The target, the small subunit of nitrite reductase (NADH): MKARTRWDVVCTVEDLVPDSGIAVWTKDGPVAVFYLPHRLPALFAVSHTDPFSGSNVLARGITGDVGGEPVVASPLYKQHFSLRSGVCLEDDGVQVRTYPVLLDGDRILLELPVSADQMDTQAA

The starting design, a 64-residue minibinder: MTLEEFLERAEKTYPSLAEYFKERRGNKSLEEFAERYDISSIRLKDDGSIIAMTMKELIEKLEQ

Here is the predicted structure of the unmutated complex.
């Protein structure tokens, strides 16, 4: 049986930076939310943690396009991660976690896991 | 397809998303609903993997 998930507000449209990422803190750890206004879809979310260093840096990475694929380059070791799949382009055995993103009015939501033992809590 | 039919199909495929939408649907047509969410990345595969797609693409897929 799959883990239970829920849609939680993590930021607003006013927080977004075009062609860049922002870091948001979530119940599942720090997440980097990227806004690429010239794409459909325009919003992507991946773990903020660089899996090679363990450092929380990916929102500060440089965004780009490799063969039509939206990517972010880690500021530390320069590996490129697909914003669609999370897969490292230089080492396909490495992948960052990706999160579904929803825009609802001016609010940005992520689909985040909920512990089976936690009380059902409605986040605002 | 109506918004109600979309939500019924989405409940089978993507229950967490359908649950969110049902609480917030209002009296919108499906087209008005889709315009509100057109720039989303959404989970669609049975194994829980994420596909980057728009709400229009999700609606088209669920019309089948």
């Amino acid at each position: 049986m799959k883990a239970r998930t829920r849609w939680d507000v993590v930021c607003t449209v006013e927080d977004l930076v075009p062609d860049s990422g922002i870091a948001v803190w979530t119940k599942d750890g720090p997440v980097a939310v990227f806004y690429l206004p010239h794409r459909l879809p325009a919003l992507f979310a991946v773990s903020h943690t660089d899996p090679f260093s363990g450092s929380n840096v990916l929102a500060r990475g440089i965004t780009g396009d490799v063969g039509g694929e939206p990517v972010v380059a880690s500021p530390l070791y320069k590996q490129h991660f697909s914003l669609r799949s999370g897969v490292c382009l230089e080492d396909d055995g490495v992948q960052v976690r990706t999160y579904p993103v929803l825009l609802d009015g001016d609010r940005i939501l992520l689909e985040l896991p909920v512990s089976a033992d936690q009380m059902d809590t409605q986040a605002a | 397809m109506t918004l109600e039919e979309f939500l019924e199909r989405a409940e089978k495929t993507y229950p967490s998303l359908a649950e969110y939408f049902k609480e917030r649907r209002g009296n919108k047509s499906l087209e008005e609903f889709a315009e509100r969410y057109d720039i989303s990345s959404i989970r669609l595969k049975d194994d829980g993997s994420i596909i980057a797609m728009t709400m229009k693409e999700l609606i088209e897929k669920l019309e089948q």

The site is a largely hydrophobic patch of strands and loops with charged residues at its edges. The binder's second and third helices lie against target W7, L102, L103, D104 and L109, while a long binder loop runs past target L40, P41, L43, F44, P100 and V101. All structures and outcomes here come from computational prediction, not measurement. Each variant is compared with the baseline, the best design so far, which is initially the starting design.

## Variant 1

With Y37W, D46Y and D47N, the binder is predicted to bind more weakly. No reliable pose emerges, so explanations are tentative. Binder Y37 rests on target L102, L103 and D104, where tryptophan may be too bulky. Neither aspartate has a lasting target contact.

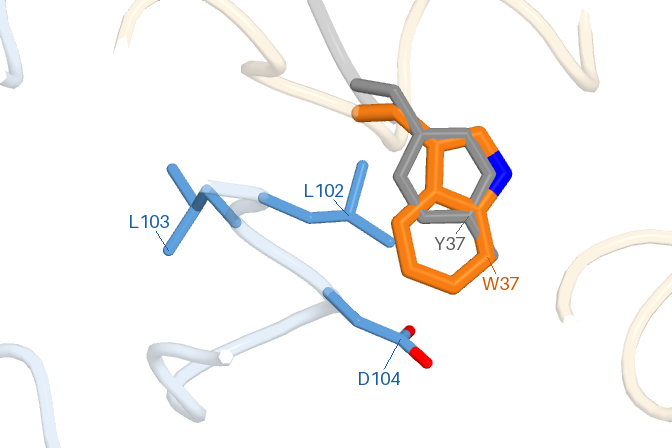
Y37W overlaid on the baseline pose near target L102, L103 and D104, with the old side chain gray, the new one orange and target residues blue. Dashes in these pictures mark polar contacts in a single prediction; the text goes by what most predictions agree on, which may be fewer bonds.

## Variant 2

L17K, F21G and S41V give a design that scores far below the baseline, and its placement is uncertain. Binder L17 covers target W7 and binder F21 covers target L102; lysine brings charge to the first contact and glycine empties the second. Valine also lacks the hydroxyl that binder S41 offers to the backbone of target L43.

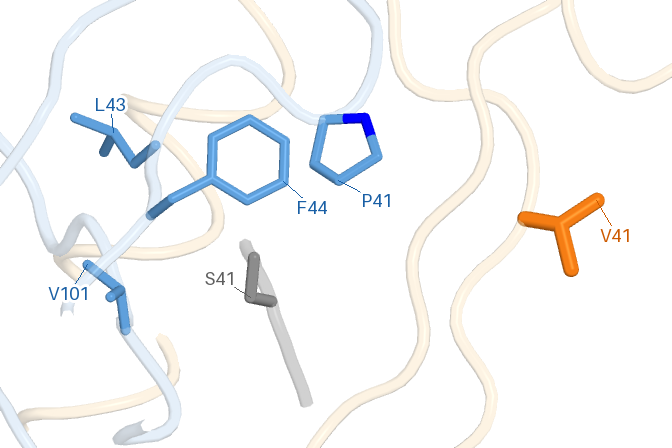
S41V overlaid on the baseline pose near target P41, L43, F44 and V101.

## Variant 3

After I42T, R43K and A52L, the modelled interaction gets much weaker. With no dependable pose, the cause is open. Binder A52 sits against target P41 and F44, which leucine may crowd. Binder R43 lies on target P100, which binder I42 only grazes.

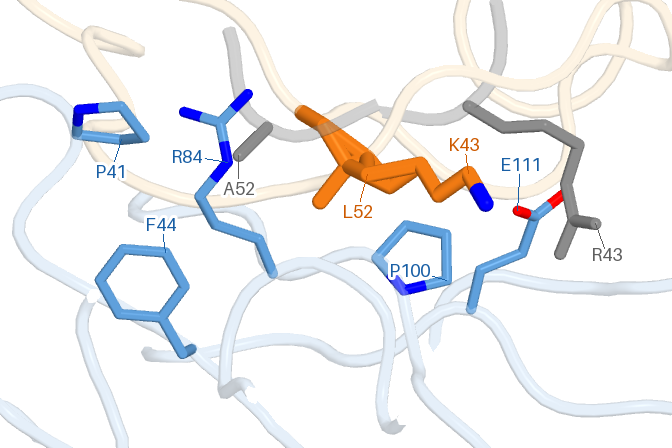
A52L and R43K overlaid on the baseline pose near target P41, F44, R84, P100 and E111.

## Variant 4

The variant carrying S16V, S40L and D47E is expected to be a much weaker binder and has no settled position. Binder S16 hydrogen-bonds to target T5 and E111, which a valine side chain cannot do. Leucine may also fit poorly where the small binder S40 meets target L102.

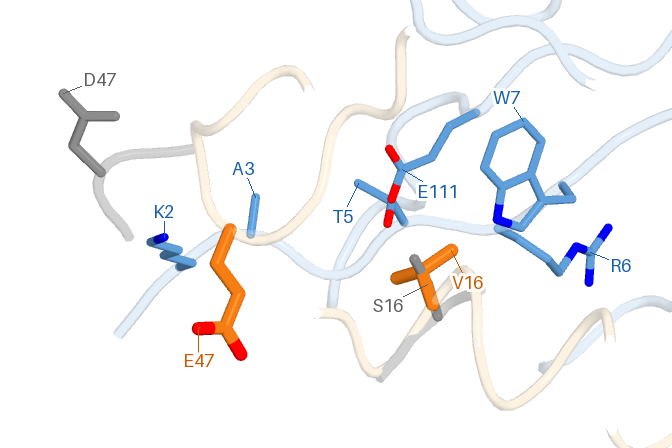
S16V and D47E overlaid on the baseline pose near target T5, R6, W7 and E111.

## Variant 5

S16A, S29D and S41N together score far below the baseline, without a trustworthy pose. Alanine, like valine, removes the hydroxyl at binder position 16. Asparagine at 41 is polar but longer than serine, so it may miss the hydrogen bond to the backbone of target L43.

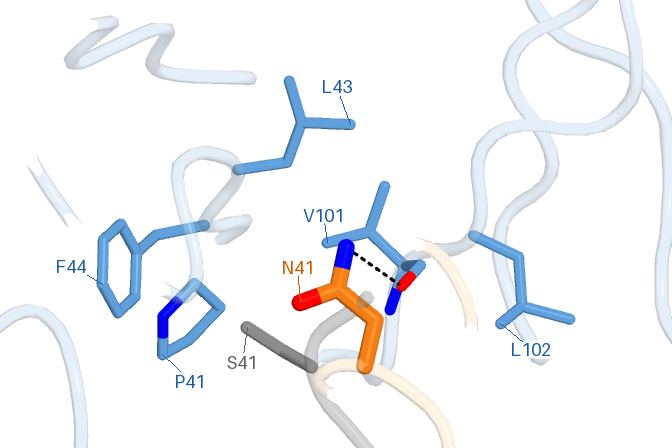
S41N near target P41, L43, F44, V101 and L102.

## Variant 6

Combining R36K, I39N and S40P yields a design predicted to bind much more weakly, in no clear orientation. Lysine could preserve binder R36's salt bridge to target D104. The other replacements look more disruptive: asparagine puts a polar group where binder I39 meets target L43 and L103, and proline constrains the loop.

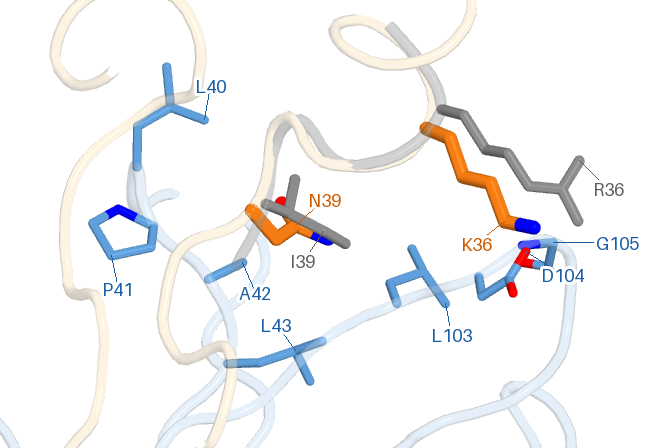
I39N and R36K overlaid on the baseline pose near target L43, L103 and D104.

## Variant 7

With L17G, D46N and A52V, the modelled interaction weakens sharply and the pose is unresolved. Glycine removes the binder side chain covering target W7 and may destabilize the helix. Valine adds branched bulk beside target P41 and F44.

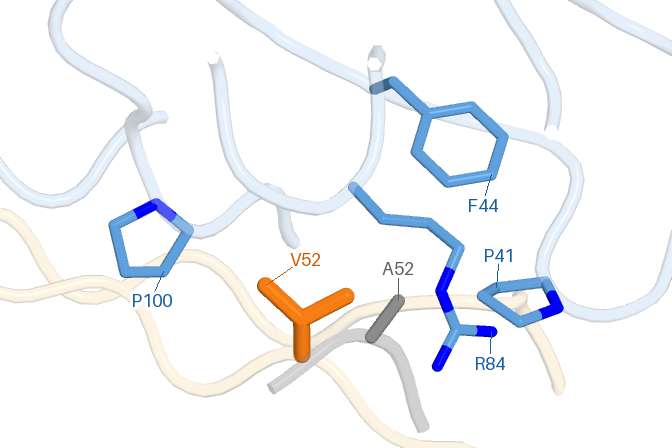
A52V overlaid on the baseline pose near target P41, F44, R84 and P100.

## Variant 8

S29T, I51E and K56E give a design predicted to bind more tightly. It becomes the baseline, with all three carried forward. None of these positions holds a steady target contact before or after, so the effect appears indirect.

Elsewhere, binder S16 gains a hydrogen bond to target W7, and binder R36 and D38 form backbone hydrogen bonds with target G105 and L103, respectively. Binder Y14 loses target E111, and binder I39 loses target L103. No single replacement can be credited.

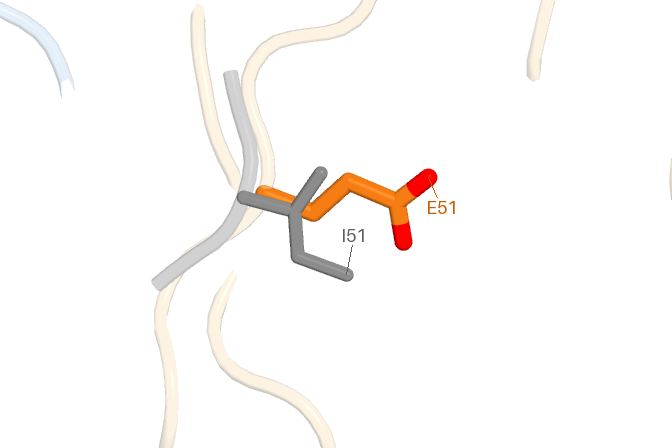
I51E, with no target residue close enough to be drawn.

## Variant 9

Adding K28M, D38G and I42V produces a design that scores far below the new baseline and cannot be placed reliably. Binder D38 lies against target L103 and pairs with its backbone. Glycine could keep that hydrogen bond, but its flexibility may loosen the loop. Binder K28 makes no lasting contact, and I42 only brushes target P100.

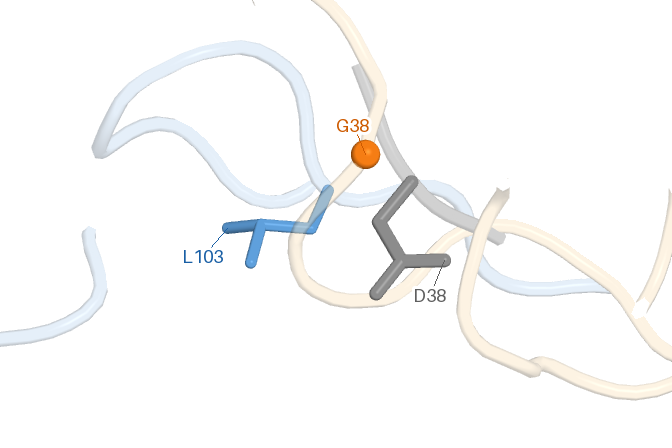
D38G beside target L103.

## Variant 10

With R25A, K28M and I42V, the design is predicted to bind much more tightly, and all three enter the baseline. Binder positions 25 and 28 still make no steady contact, and V42 grazes target P100 as isoleucine did, so their own contacts do not explain the gain.

The pose shifts. Binder Y14 recovers target E111 and binder S16 settles against target T5, while the hydrogen bonds to target W7 and G105 disappear. Binder R36 no longer sits close to the like-charged target R107, and binder E51 now forms a salt bridge with target R84. Since variant 9 shares K28M and I42V, the contrast suggests that D38G hurts, R25A helps, or both.

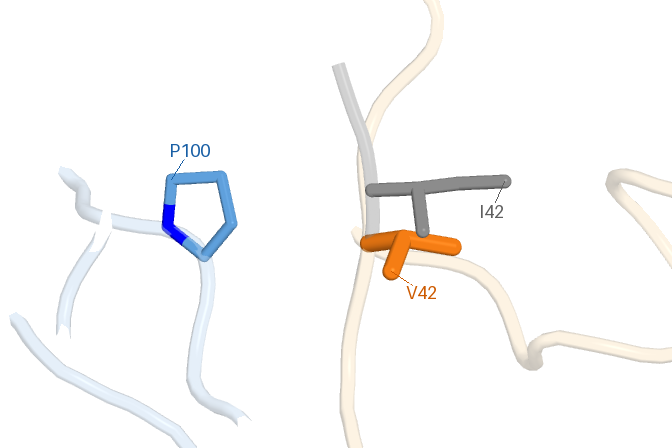
I42V beside target P100.

## Variant 11

P15A, L17M and Y37H make the modelled interaction much weaker, leaving the pose in doubt. Binder Y37 now hydrogen-bonds to target D104 and rests on target L103. Histidine is shorter and may not manage both; with variant 1, this hints that an aromatic ring alone is insufficient. Methionine may also cover target W7 less snugly than leucine.

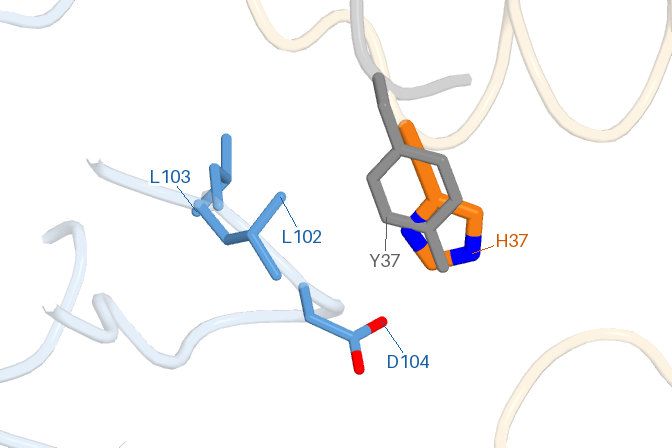
Y37H overlaid on the baseline pose near target L102, L103 and D104.

## Variant 12

The design with L17I, S41F and M53Q is expected to be a much weaker binder. Binder I17 still touches target W7, and Q53 makes fuller contact with target P41 than methionine did. Binder F41 reaches target R84 and keeps the backbone pairing with target V101, but loses serine's side-chain hydrogen bonds to the backbone of target L43 and V101.

Binder Y37 also loses its hydrogen bond to target D104 and its contact with target L103. New contacts from binder D38 and S40 apparently do not compensate. Valine, asparagine and phenylalanine have each appeared at position 41 in lower-scoring variants, consistent with a need for a small hydroxyl.

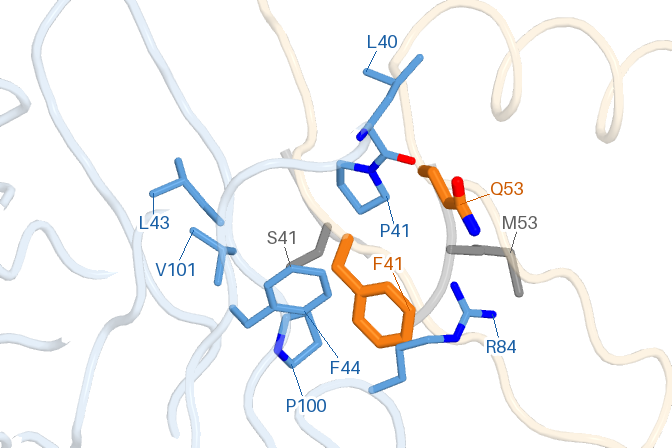
S41F and M53Q near target P41, L43, R84 and V101.

## Variant 13

R24K, R43Y and A52M score far below the baseline. Binder Y43 stays on target P100 but loses arginine's hydrogen bonds to target T98. Binder M52 keeps contact with target R84 but leaves target F44. Binder R24 only skims target D104, whereas K24 lies near target R107, a likely repulsion. Any of these could contribute.

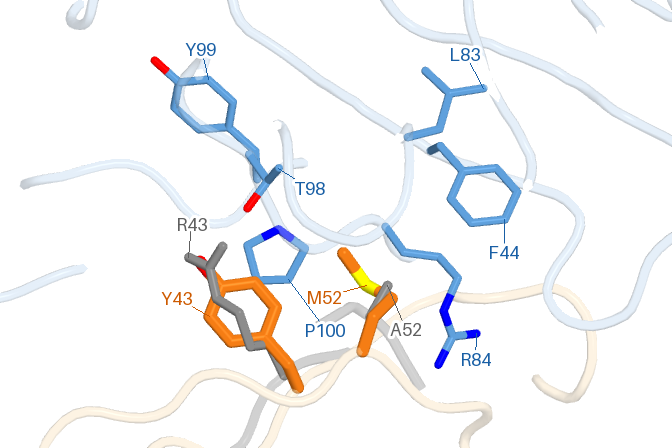
A52M and R43Y near target F44, R84, T98 and P100.

## Variant 14

After Y14D, R43S and E51I, the binder is predicted to bind much more weakly. The pose shifts, and each replacement removes an interaction. Binder D14 puts negative charge beside target E111, where tyrosine made a hydrogen bond. Binder S43 no longer reaches target T98 or P100, and binder I51 cannot form the salt bridge to target R84. Binder I50 also leaves target S85.

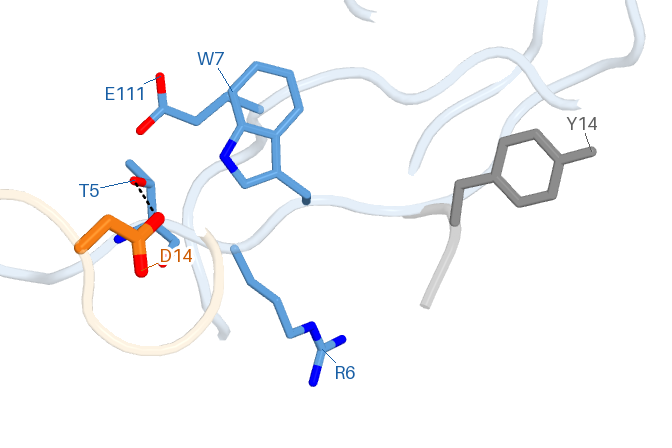
Y14D near target T5, R6, W7 and E111, with the old binder overlaid on the new pose.

## Variant 15

Y14F, Y20W and V42M give a much weaker modelled interaction and no convincing pose. Binder Y20 nestles among target W7, L102, D104 and L109 and hydrogen-bonds to D104, an arrangement that the larger tryptophan may not reproduce. Phenylalanine at 14 lacks the hydroxyl for target E111, although variant 8 improves without that bond.

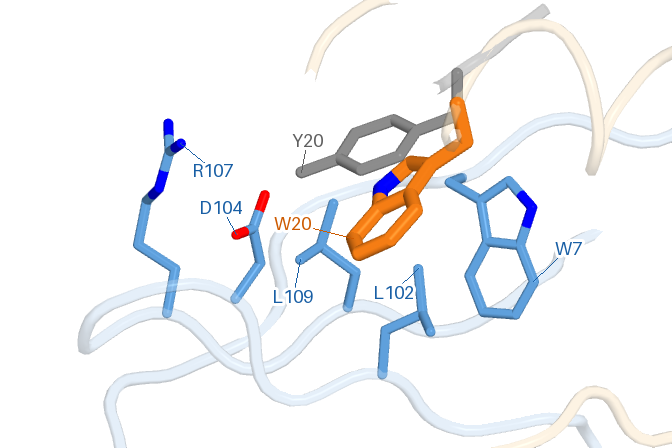
Y20W overlaid on the baseline pose near target W7, L102, D104 and L109.

## Variant 16

With E19D, I39V and A52G, the design is expected to be a much weaker binder, and its position is uncertain. Binder I39 lies against target A42, L43 and L103, a space that valine may underfill. Glycine removes the methyl group that binder A52 sets against target F44 and R84. Aspartate at 19, a position without steady contacts, suits a helix less well than glutamate.

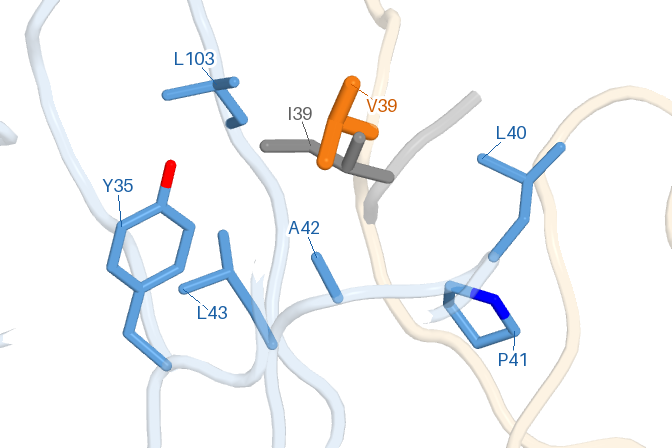
I39V near target A42, L43 and L103.

## Variant 17

The combination of E19P, E51K and A52V scores far below the baseline, with no reliable pose. Proline probably distorts the binder helix carrying L17 and Y20. Lysine at 51 would repel target R84 where glutamate attracts it, and valine may again crowd position 52.

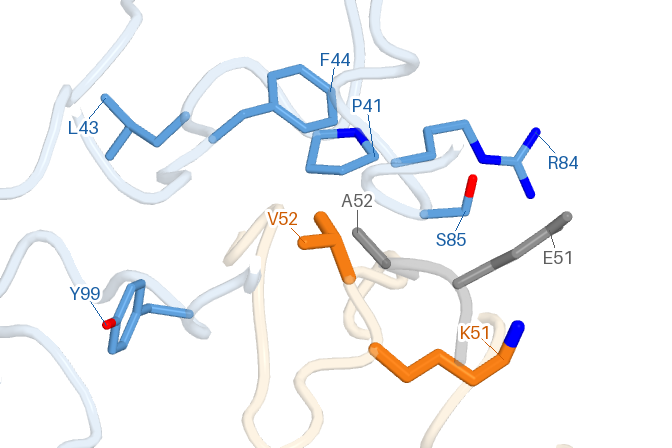
A52V and E51K overlaid on the baseline pose near target P41, F44, R84 and S85.

## The resulting design

Variant 10 is the best design overall: MTLEEFLERAEKTYPSLAEYFKERAGNMTLEEFAERYDISSVRLKDDGSIEAMTMEELIEKLEQ

It carries R25A, K28M, S29T, I42V, I51E and K56E. Its interface is modelled with confidence, and it is predicted to bind much more tightly than the starting design.

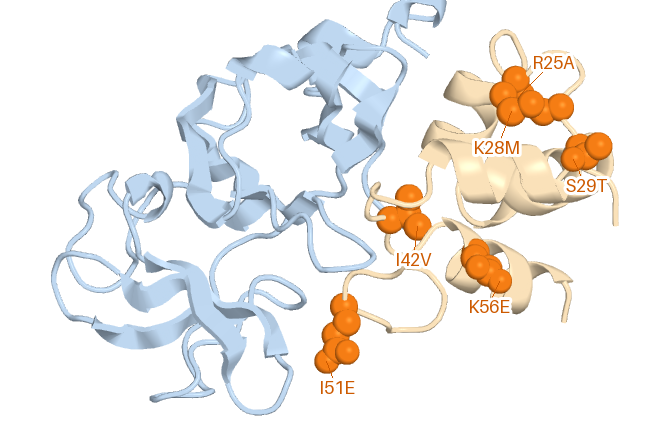
The final complex, with the target pale blue, the binder pale orange and side chains that differ from the start as orange spheres.

## What the target wants

Because replacements always come in groups, preferences at single positions remain inferences. On the binder's helices, the predictions favor hydrophobic cover for target W7 and L102, supplied by L17, Y20 and F21. Tyrosines at binder positions 20 and 37 suit this surface because they combine packing with hydrogen bonds to target D104, which also pairs with binder R36.

In the binder's loop, the predictions favor close fit and backbone pairing: isoleucine at 39 against target A42, L43 and L103, small serines at 40 and 41 along the target's backbone, and alanine at 52 against target F44 and R84. At the edges, they favor complementary polar groups: binder Y14 and K45 at target E111, binder S16 at target T5 and E111, binder R43 at target T98, and binder E51 at target R84.

They disfavor extra bulk at binder positions 41 and 52, loss of the serine hydroxyls, glycine or proline in place of residues that shape the interface, and like charges beside target E111, R84 or R107. Both predicted gains arise from positions with little or no direct contact at the time, which favors keeping the contacting side chains and varying the residues around them.